The target was an Lrp/AsnC family transcriptional regulator from the Stenosarchaea group, or possibly one domain of it: MTVAYVLCVVSSGTEKETLDKLSQYDGVTDSFIVYGEYDIVLKIEVDSTDELRKFMTDVVRNIPAIERTTTLITI

The starting binder was a 123-residue nanobody: QVQLQESGGGLVQPGGSLRLSCAASGDTFLIIQMGWYRQAPGHQRELVAVKPPRGEPDYTESVKGRFTISRDNARKMVYLQMNSLKPEDTAVYYCNAYVPRYYYGKEEEYAYWGQGTQVTVSS

In silico complex, binder last:
């Protein structure tokens, strides 16, 4: 099992819509709109780093409102 | 890709109970909702119950109070507990899972279906 936190910067005014999209996925076990450098924090729990990569490629990077991400994988 | 395998159908008398199970495998982390639909001969497939990974289930009116959908996210299972069964509940029951796909700025929902399990309620 892989636990990661993905920090997202999104286009101004898209925070709620983007959170709502991302929070629906089975792999996203928590999600928050936050203040600071980032706008959204996702907690992702998947079976492997390969599944994390698929989530990033197939979902996150295909959402135009997401301008930048930083991924923190727990050990 | 998501694969679904159903079990638990059968023949039961009116007033009886059955529990349907559905195992999901593959890219299950992409699922946003699982559910059960049913189809009786000569009728359209109809919604029975849906359950998002984290949130409240929803039911078609005719089964409220009699059927309970539940999910075991760790085991990638969805269940349908069917109580107080009536002849009108006779149908093939299908498990399904919805997976959104984003493609060239479009959002498409792929529905994955099991092969179905027969439930027959007769005297």
């Amino acid at each position: 099992m892989t636990v990661a936190y993905v920090l997202c910067v999104v286009s101004s005014g898209t925070e709620k819509e983007t959170l709502d999209k991302l929070s629906q996925y089975d792999g996203v076990t928590d999600s928050f709109i936050v203040y600071g450098e980032y706008d959204i924090v996702l907690k992702i729990e998947v079976d492997s780093t390969d599944e994390l990569r698929k989530f990033m490629t197939d979902v996150v990077r295909n959402i135009p409102a997401i301008e930048r991400t930083t991924t923190l994988i727990t050990i | 890709q998501v694969q679904l395998q159903e079990s638990g159908g059968g023949l039961v008398q009116p007033g009886g109970s059955l529990r349907l199970s559905c195992a999901a495998s593959g890219d299950t982390f992409l699922i946003i909702q699982m559910g059960w639909y049913r189809q009786a001969p000569g009728h359209q497939r109809e919604l029975v119950a849906v359950k998002p990974p984290r949130g409240e289930p929803d039911y078609t009116e005719s089964v409220k109070g009699r059927f309970t959908i539940s999910r075991d996210n760790a085991r990638k299972m969805v269940y349908l507990q069917m109580n107080s069964l009536k002849p009108e509940d006779t149908a093939v029951y299908y498990c399904n899972a919805y997976v959104p796909r984003y493609y060239y700025g479009k959002e498409e929902e792929y529905a994955y279906w099991g092969q179905g399990t027969q439930v027959t309620v007769s005297s």

The site centred on a target loop, Y25 to V28, with Q24 just before it. Nearby, the target presented V46 on a strand and E51, K54, F55, D58, V59 and N62 on a helical surface. Numbering is sequential along each chain and follows no antibody scheme; residues not marked as the target's belong to the binder. Every structure and binding outcome here came from computation, not experiment.

## Mutant 1: CDR1

D27->N + F29->E altered a salt bridge to target K54 and a ring resting against target V46, E51, K54 and F55. Owing to the pair, the complex was predicted to weaken greatly from the start. No reliable pose emerged. A carboxylate probably suited that largely nonpolar patch poorly, though neither mutation was tested alone.

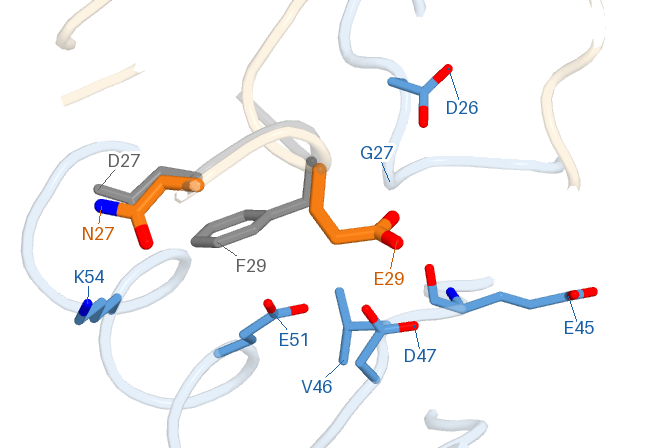
D27->N + F29->E laid onto the earlier pose, with old side chains gray, new ones orange and target residues, including V46, E51 and K54, blue. Dashes in these pictures mark polar contacts in a single prediction; some don't hold up in repeat predictions, and the text doesn't count them.

## Mutant 2: CDR3

P100->G removed a proline lying against target Y25. With the starting design as the baseline, it sharply lowered predicted affinity. The binder could not be placed with confidence, suggesting that this particular interface relied on proline's contact or stiffness.

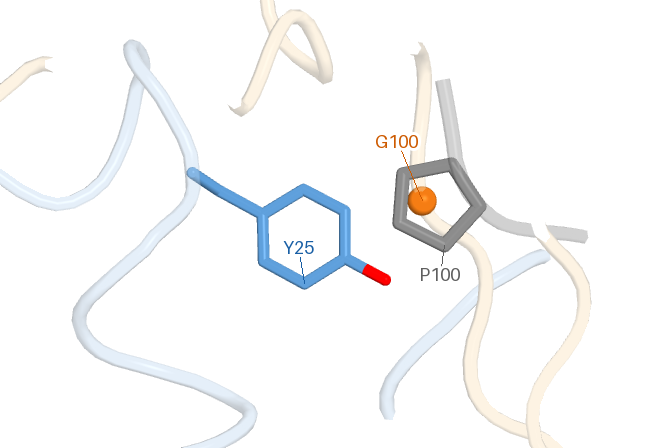
P100->G laid onto the earlier pose, beside target Y25.

## Mutant 3: CDR2

P53->S replaced a proline touching target D26. Introduced into the starting design, it produced a large gain in predicted binding and was carried forward. Serine kept that contact and hydrogen-bonded to target D26 and the backbone of target Q24. Binder I31 also settled against target D26, while F29 lost its backbone bond there. A small hydroxyl probably satisfied polar groups that proline could only cover.

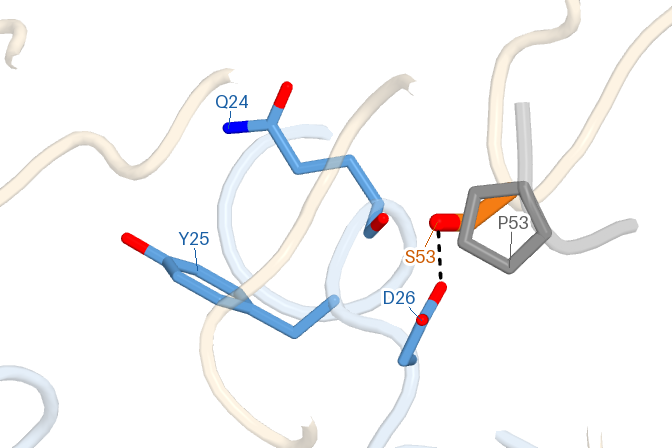
P53->S with target Q24, Y25 and D26.

## Mutant 4: CDR3

P100->A changed the proline that now met target Y25 through both packing and a backbone hydrogen bond. Relative to the best design so far, it seemed to disfavor complex formation in the model. Alanine kept both interactions and Y102 gained others, so the contacts did not explain the loss.

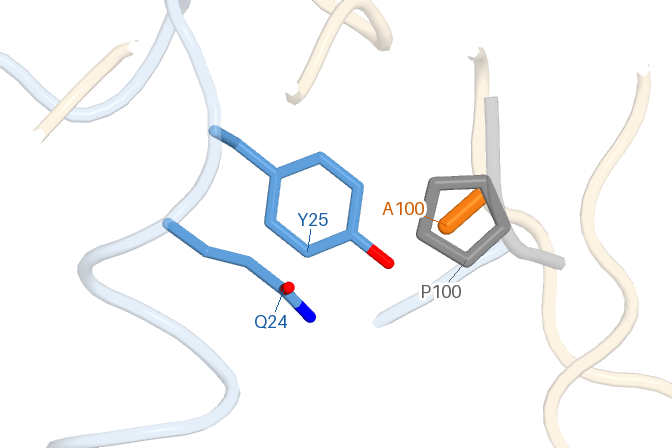
P100->A with target Q24 and Y25.

## Mutant 5: CDR2 and CDR3

R54->S + Y102->T shortened an arginine bonded to the backbone of target Y25 and V28, and a tyrosine against target N62 and I63. Owing to these mutations, the modelled complex weakened greatly. Its geometry was uncertain; the shorter side chains may have fallen short of their partners.

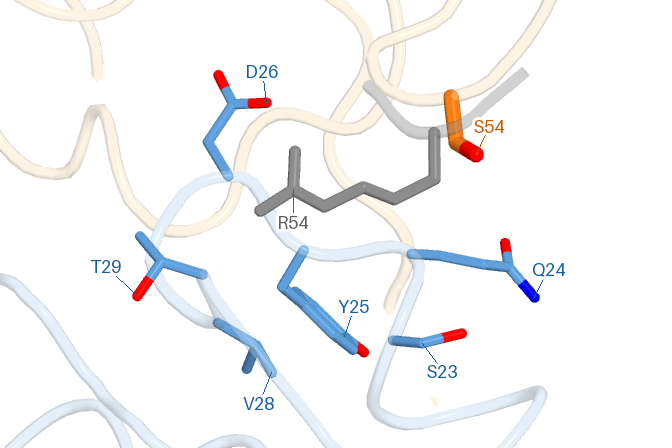
R54->S with target Y25, D26 and V28.

## Mutant 6: CDR1

F29->L + I31->Y changed the ring beside target V46 and F55 and the isoleucine against target D26. With the best design so far as the baseline, the pair lowered predicted affinity steeply. No dependable pose remained. Both original residues made backbone bonds to the target loop, which the new shapes may have disturbed.

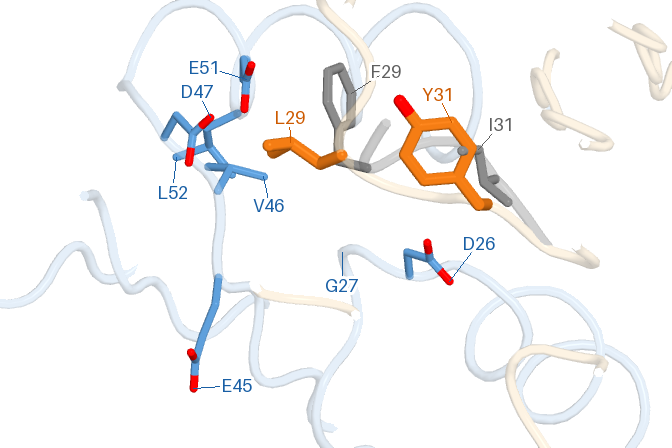
F29->L + I31->Y laid onto the earlier pose, near target D26, G27 and V46.

## Mutant 7: CDR3

P100->V + Y102->T replaced the residues contacting target Y25, N62 and I63. Introduced into the best design so far, they produced a large loss in computed binding. The binder found no convincing placement, perhaps because two beta-branched residues reshaped its loop.

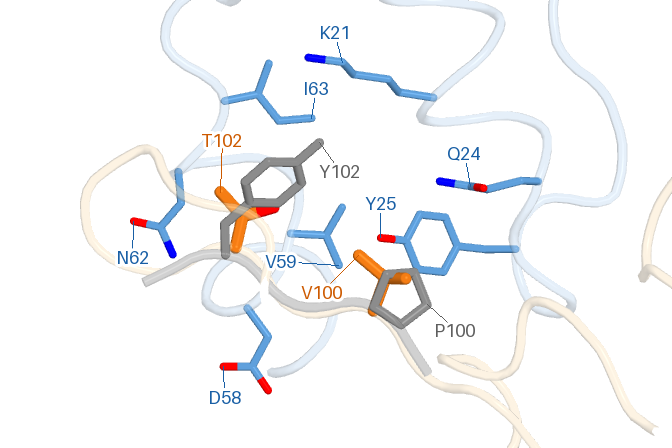
P100->V + Y102->T with target Y25, V59, N62 and I63.

## Mutant 8: CDR1

T28->L changed a threonine that only grazed target D26. Relative to the best design so far, it was predicted to disfavor complex formation. Leucine remained equally peripheral, but I31 lost its packing against target D26, hinting at an indirect effect on CDR1.

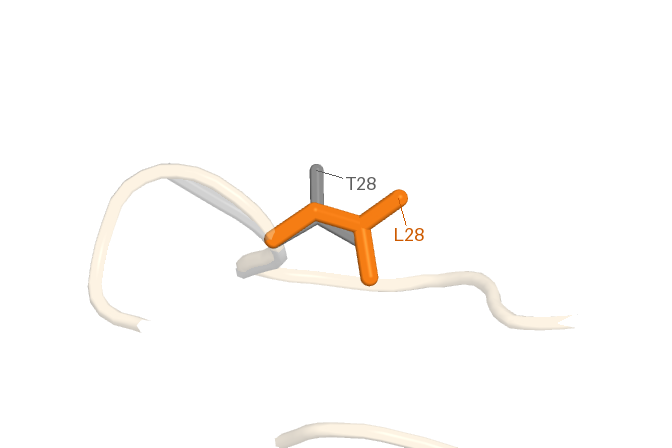
T28->L, with no target residue close enough to be drawn.

## Mutant 9: CDR3

P100->G again removed the proline against target Y25, this time with S53 present. Owing to the mutation, the modelled complex strengthened, and glycine was retained. G100 only brushed target Y25 and V59, but L30 reached target F55, and Y102 gained contact with target V59 and a backbone bond to target D58. R54 lost its bond to target Y25.

The same mutation had fared badly in mutant 2, which differed only at position 53. Perhaps once serine secured CDR2, a more flexible CDR3 could settle productively.

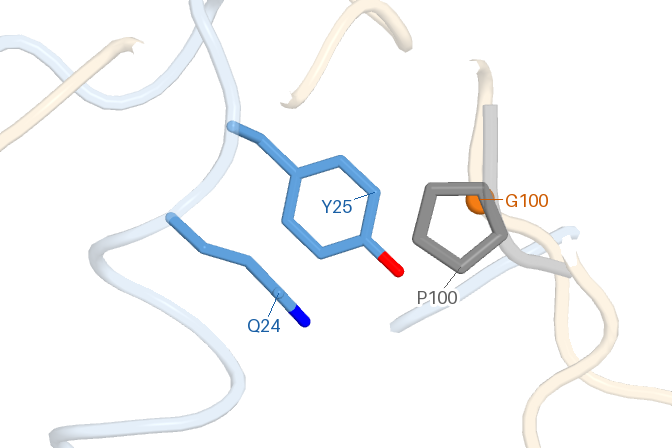
P100->G with target Q24 and Y25.

## Mutant 10: CDR1

F29->L, now alone, removed the ring against target V46, E51, K54 and F55. With the best design so far as the baseline, it greatly lowered expected affinity. Leucine kept the backbone bond to target G27 and most neighbours but missed target K54, while L30 left target Y25. Hydrophobicity apparently could not substitute for the ring's breadth.

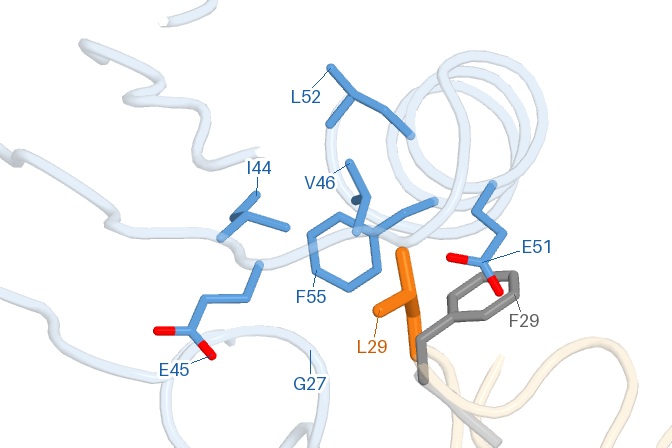
F29->L with target G27, V46, E51 and F55.

## Mutant 11: CDR1

I31->L altered a residue that lay against target D26 and paired with its backbone. Introduced into the best design so far, it produced a severe loss in predicted binding. No trustworthy pose resulted. Since the two residues are isomers, the position of the branch probably mattered.

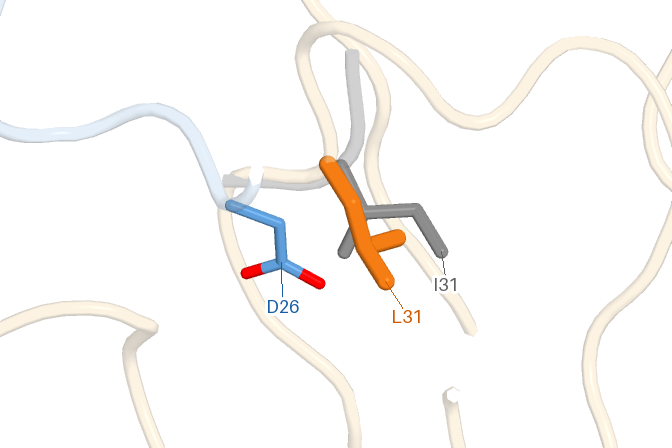
I31->L laid onto the earlier pose, beside target D26.

## Mutant 12: CDR2 and CDR3

R54->Y + G100->F replaced the arginine bonded to the backbone of target V28 and the glycine near target Y25 and V59. Relative to the best design so far, the pair seemed to strongly disfavor the computed complex. Its arrangement was unresolved; a lost hydrogen bond or crowding by either ring could have contributed.

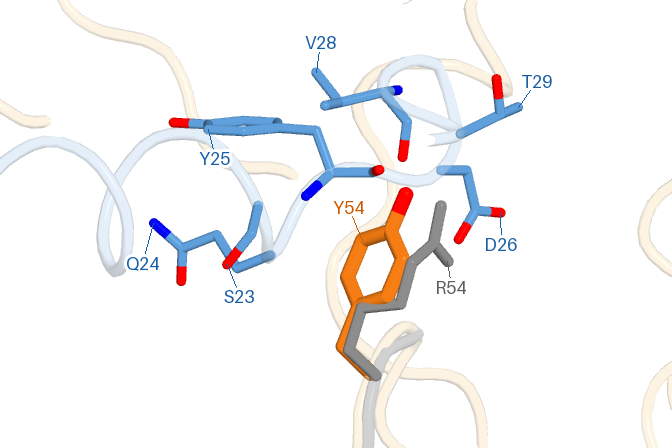
R54->Y laid onto the earlier pose, near target Y25, D26 and V28.

## Mutant 13: CDR3

Y102->L + E107->Y changed the tyrosine spanning target D58, V59, N62 and I63 and a glutamate hydrogen-bonded to target Q24. Owing to the pair, the complex was expected to weaken greatly. Without a credible pose, the loss could not be traced to either contact.

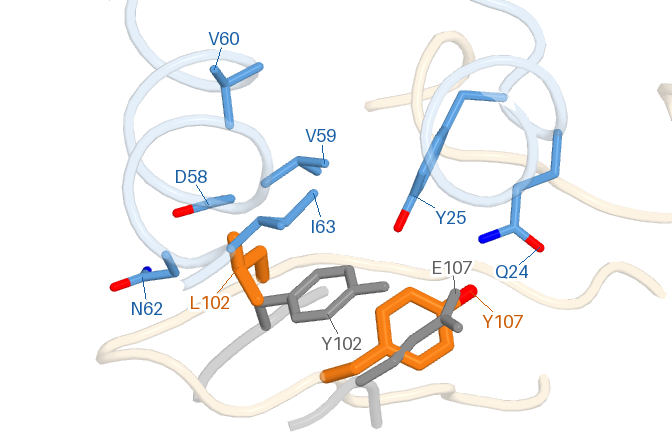
Y102->L + E107->Y laid onto the earlier pose, near target Q24, V59 and N62.

## Mutant 14: CDR2 and CDR3

S53->Y + Y102->N replaced the serine bonded to target Q24 and D26 and the ring against target V59, N62 and I63. With the best design so far as the baseline, predicted affinity fell sharply. The binder's position became uncertain. Tyrosine may have been too bulky at 53, or asparagine too small at 102.

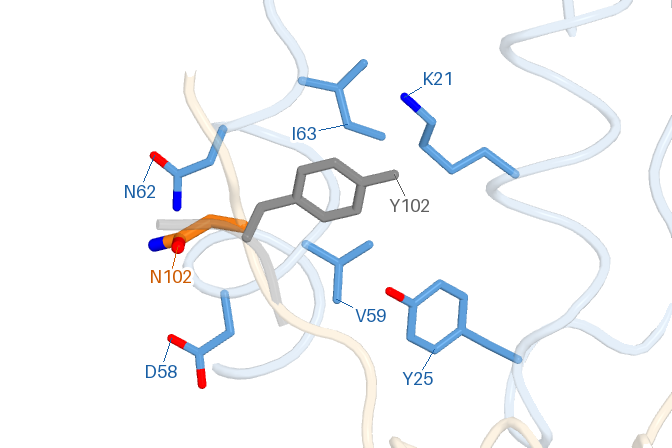
Y102->N with target D58, V59, N62 and I63.

## Mutant 15: CDR1

I32->H changed an isoleucine resting on target Q24 and Y25. Introduced into the best design so far, it produced a large loss in modelled binding. Histidine touched only target Q24, and R101 lost its salt bridge to target D58. An aliphatic side chain probably suited target Y25 better than a polar ring.

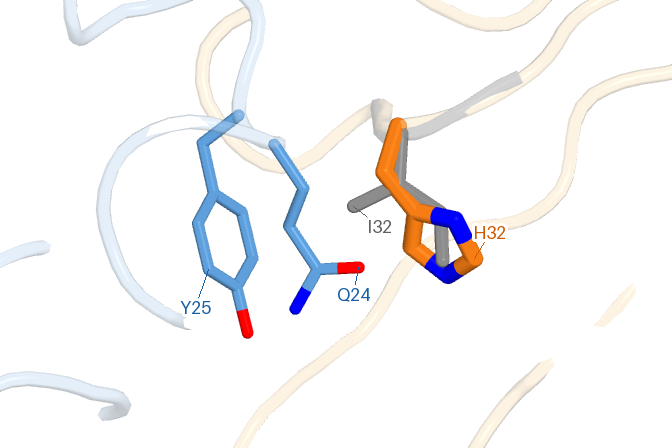
I32->H with target Q24 and Y25.

## Mutant 16: CDR1

F29->H exchanged the ring contacting target V46, E51, K54 and F55 for imidazole. Relative to the best design so far, it was predicted to strongly disfavor complex formation. No reliable pose was found, suggesting that a smaller, more polar aromatic could not serve this patch.

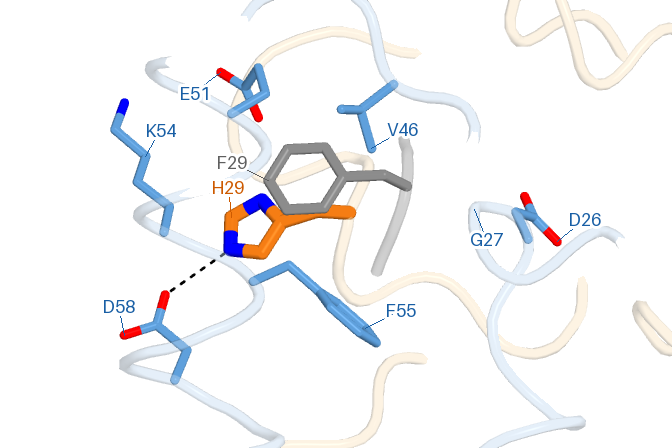
F29->H with target V46, E51, K54 and F55.

## Mutant 17: CDR3

R101->Y removed an arginine that formed a salt bridge with target D58 but lay near the like charge of target K54. Owing to the mutation, the computed complex weakened greatly. Tyrosine made no lasting target contact, and E107 lost its bond to target Q24. These losses apparently outweighed any relief from repulsion.

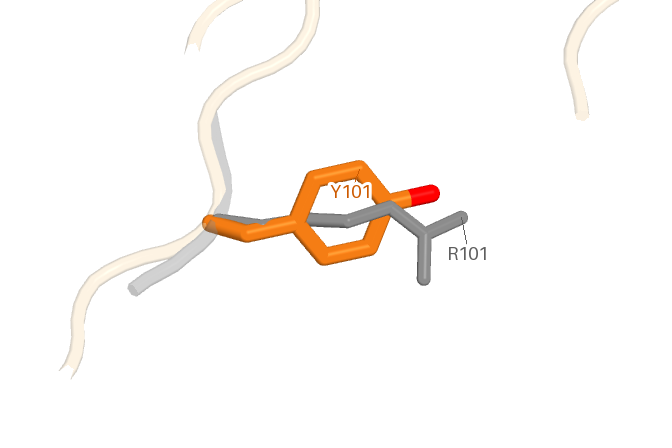
R101->Y, with the old binder laid onto the new pose and no target residue close enough to be drawn.

## Mutant 18: CDR1 and CDR3

D27->Y + V99->T replaced the aspartate salt-bridged to target K54 and a valine without persistent target contact. With the best design so far as the baseline, the pair raised predicted affinity and was kept. Y27 lay against target K54 without the salt bridge, and T99 stayed out of steady contact. L30 left target F55, and R101 lost its salt bridge while still touching target D58. A ring can pack well along lysine, but the contacts did not clearly explain the gain, and neither mutation could be credited alone.

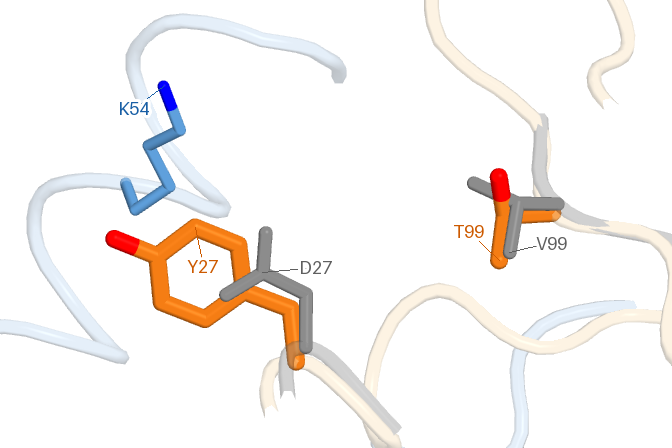
D27->Y + V99->T with target K54.

## The final design and the target's preferences

The best design overall carried D27->Y + P53->S + V99->T + P100->G. Its interface was modelled with confidence, and it was predicted to bind far better than the start.

Its sequence was: QVQLQESGGGLVQPGGSLRLSCAASGYTFLIIQMGWYRQAPGHQRELVAVKPSRGEPDYTESVKGRFTISRDNARKMVYLQMNSLKPEDTAVYYCNAYTGRYYYGKEEEYAYWGQGTQVTVSS

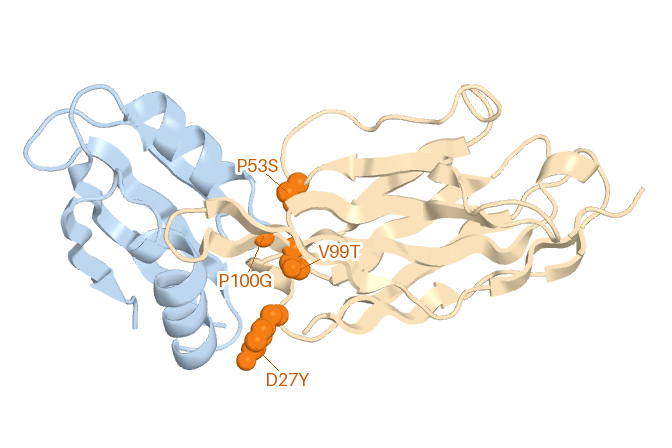
The whole final complex, with the target pale blue, the binder pale orange and side chains differing from the start as orange spheres.

The predictions favored a closely fitted CDR1: phenylalanine at 29 against target V46 and F55, isoleucine at 31 against target D26, and isoleucine at 32 over target Q24 and Y25. Around the same target loop they favored a small hydrogen-bonding residue at 53, accompanied by R54 reaching the backbone of target V28 and E107 bonding to target Q24. Framework R71 and K76 formed salt bridges with target D26 and D47, respectively, but were never varied.

In CDR3, the predictions favored arginine at 101 beside target D58, and glycine at 100 only once S53 was present. Tyrosine at 102 appeared worth keeping against target V59, N62 and I63, although it was only ever replaced alongside another mutation. Likewise, Y27 and T99 were supported only as a pair. The changes to avoid, by these predictions, were leucine or histidine at 29, leucine at 28 or 31, histidine at 32, alanine at 100 and tyrosine at 101. Even conservative exchanges were costly in the model where shape appeared to govern the fit.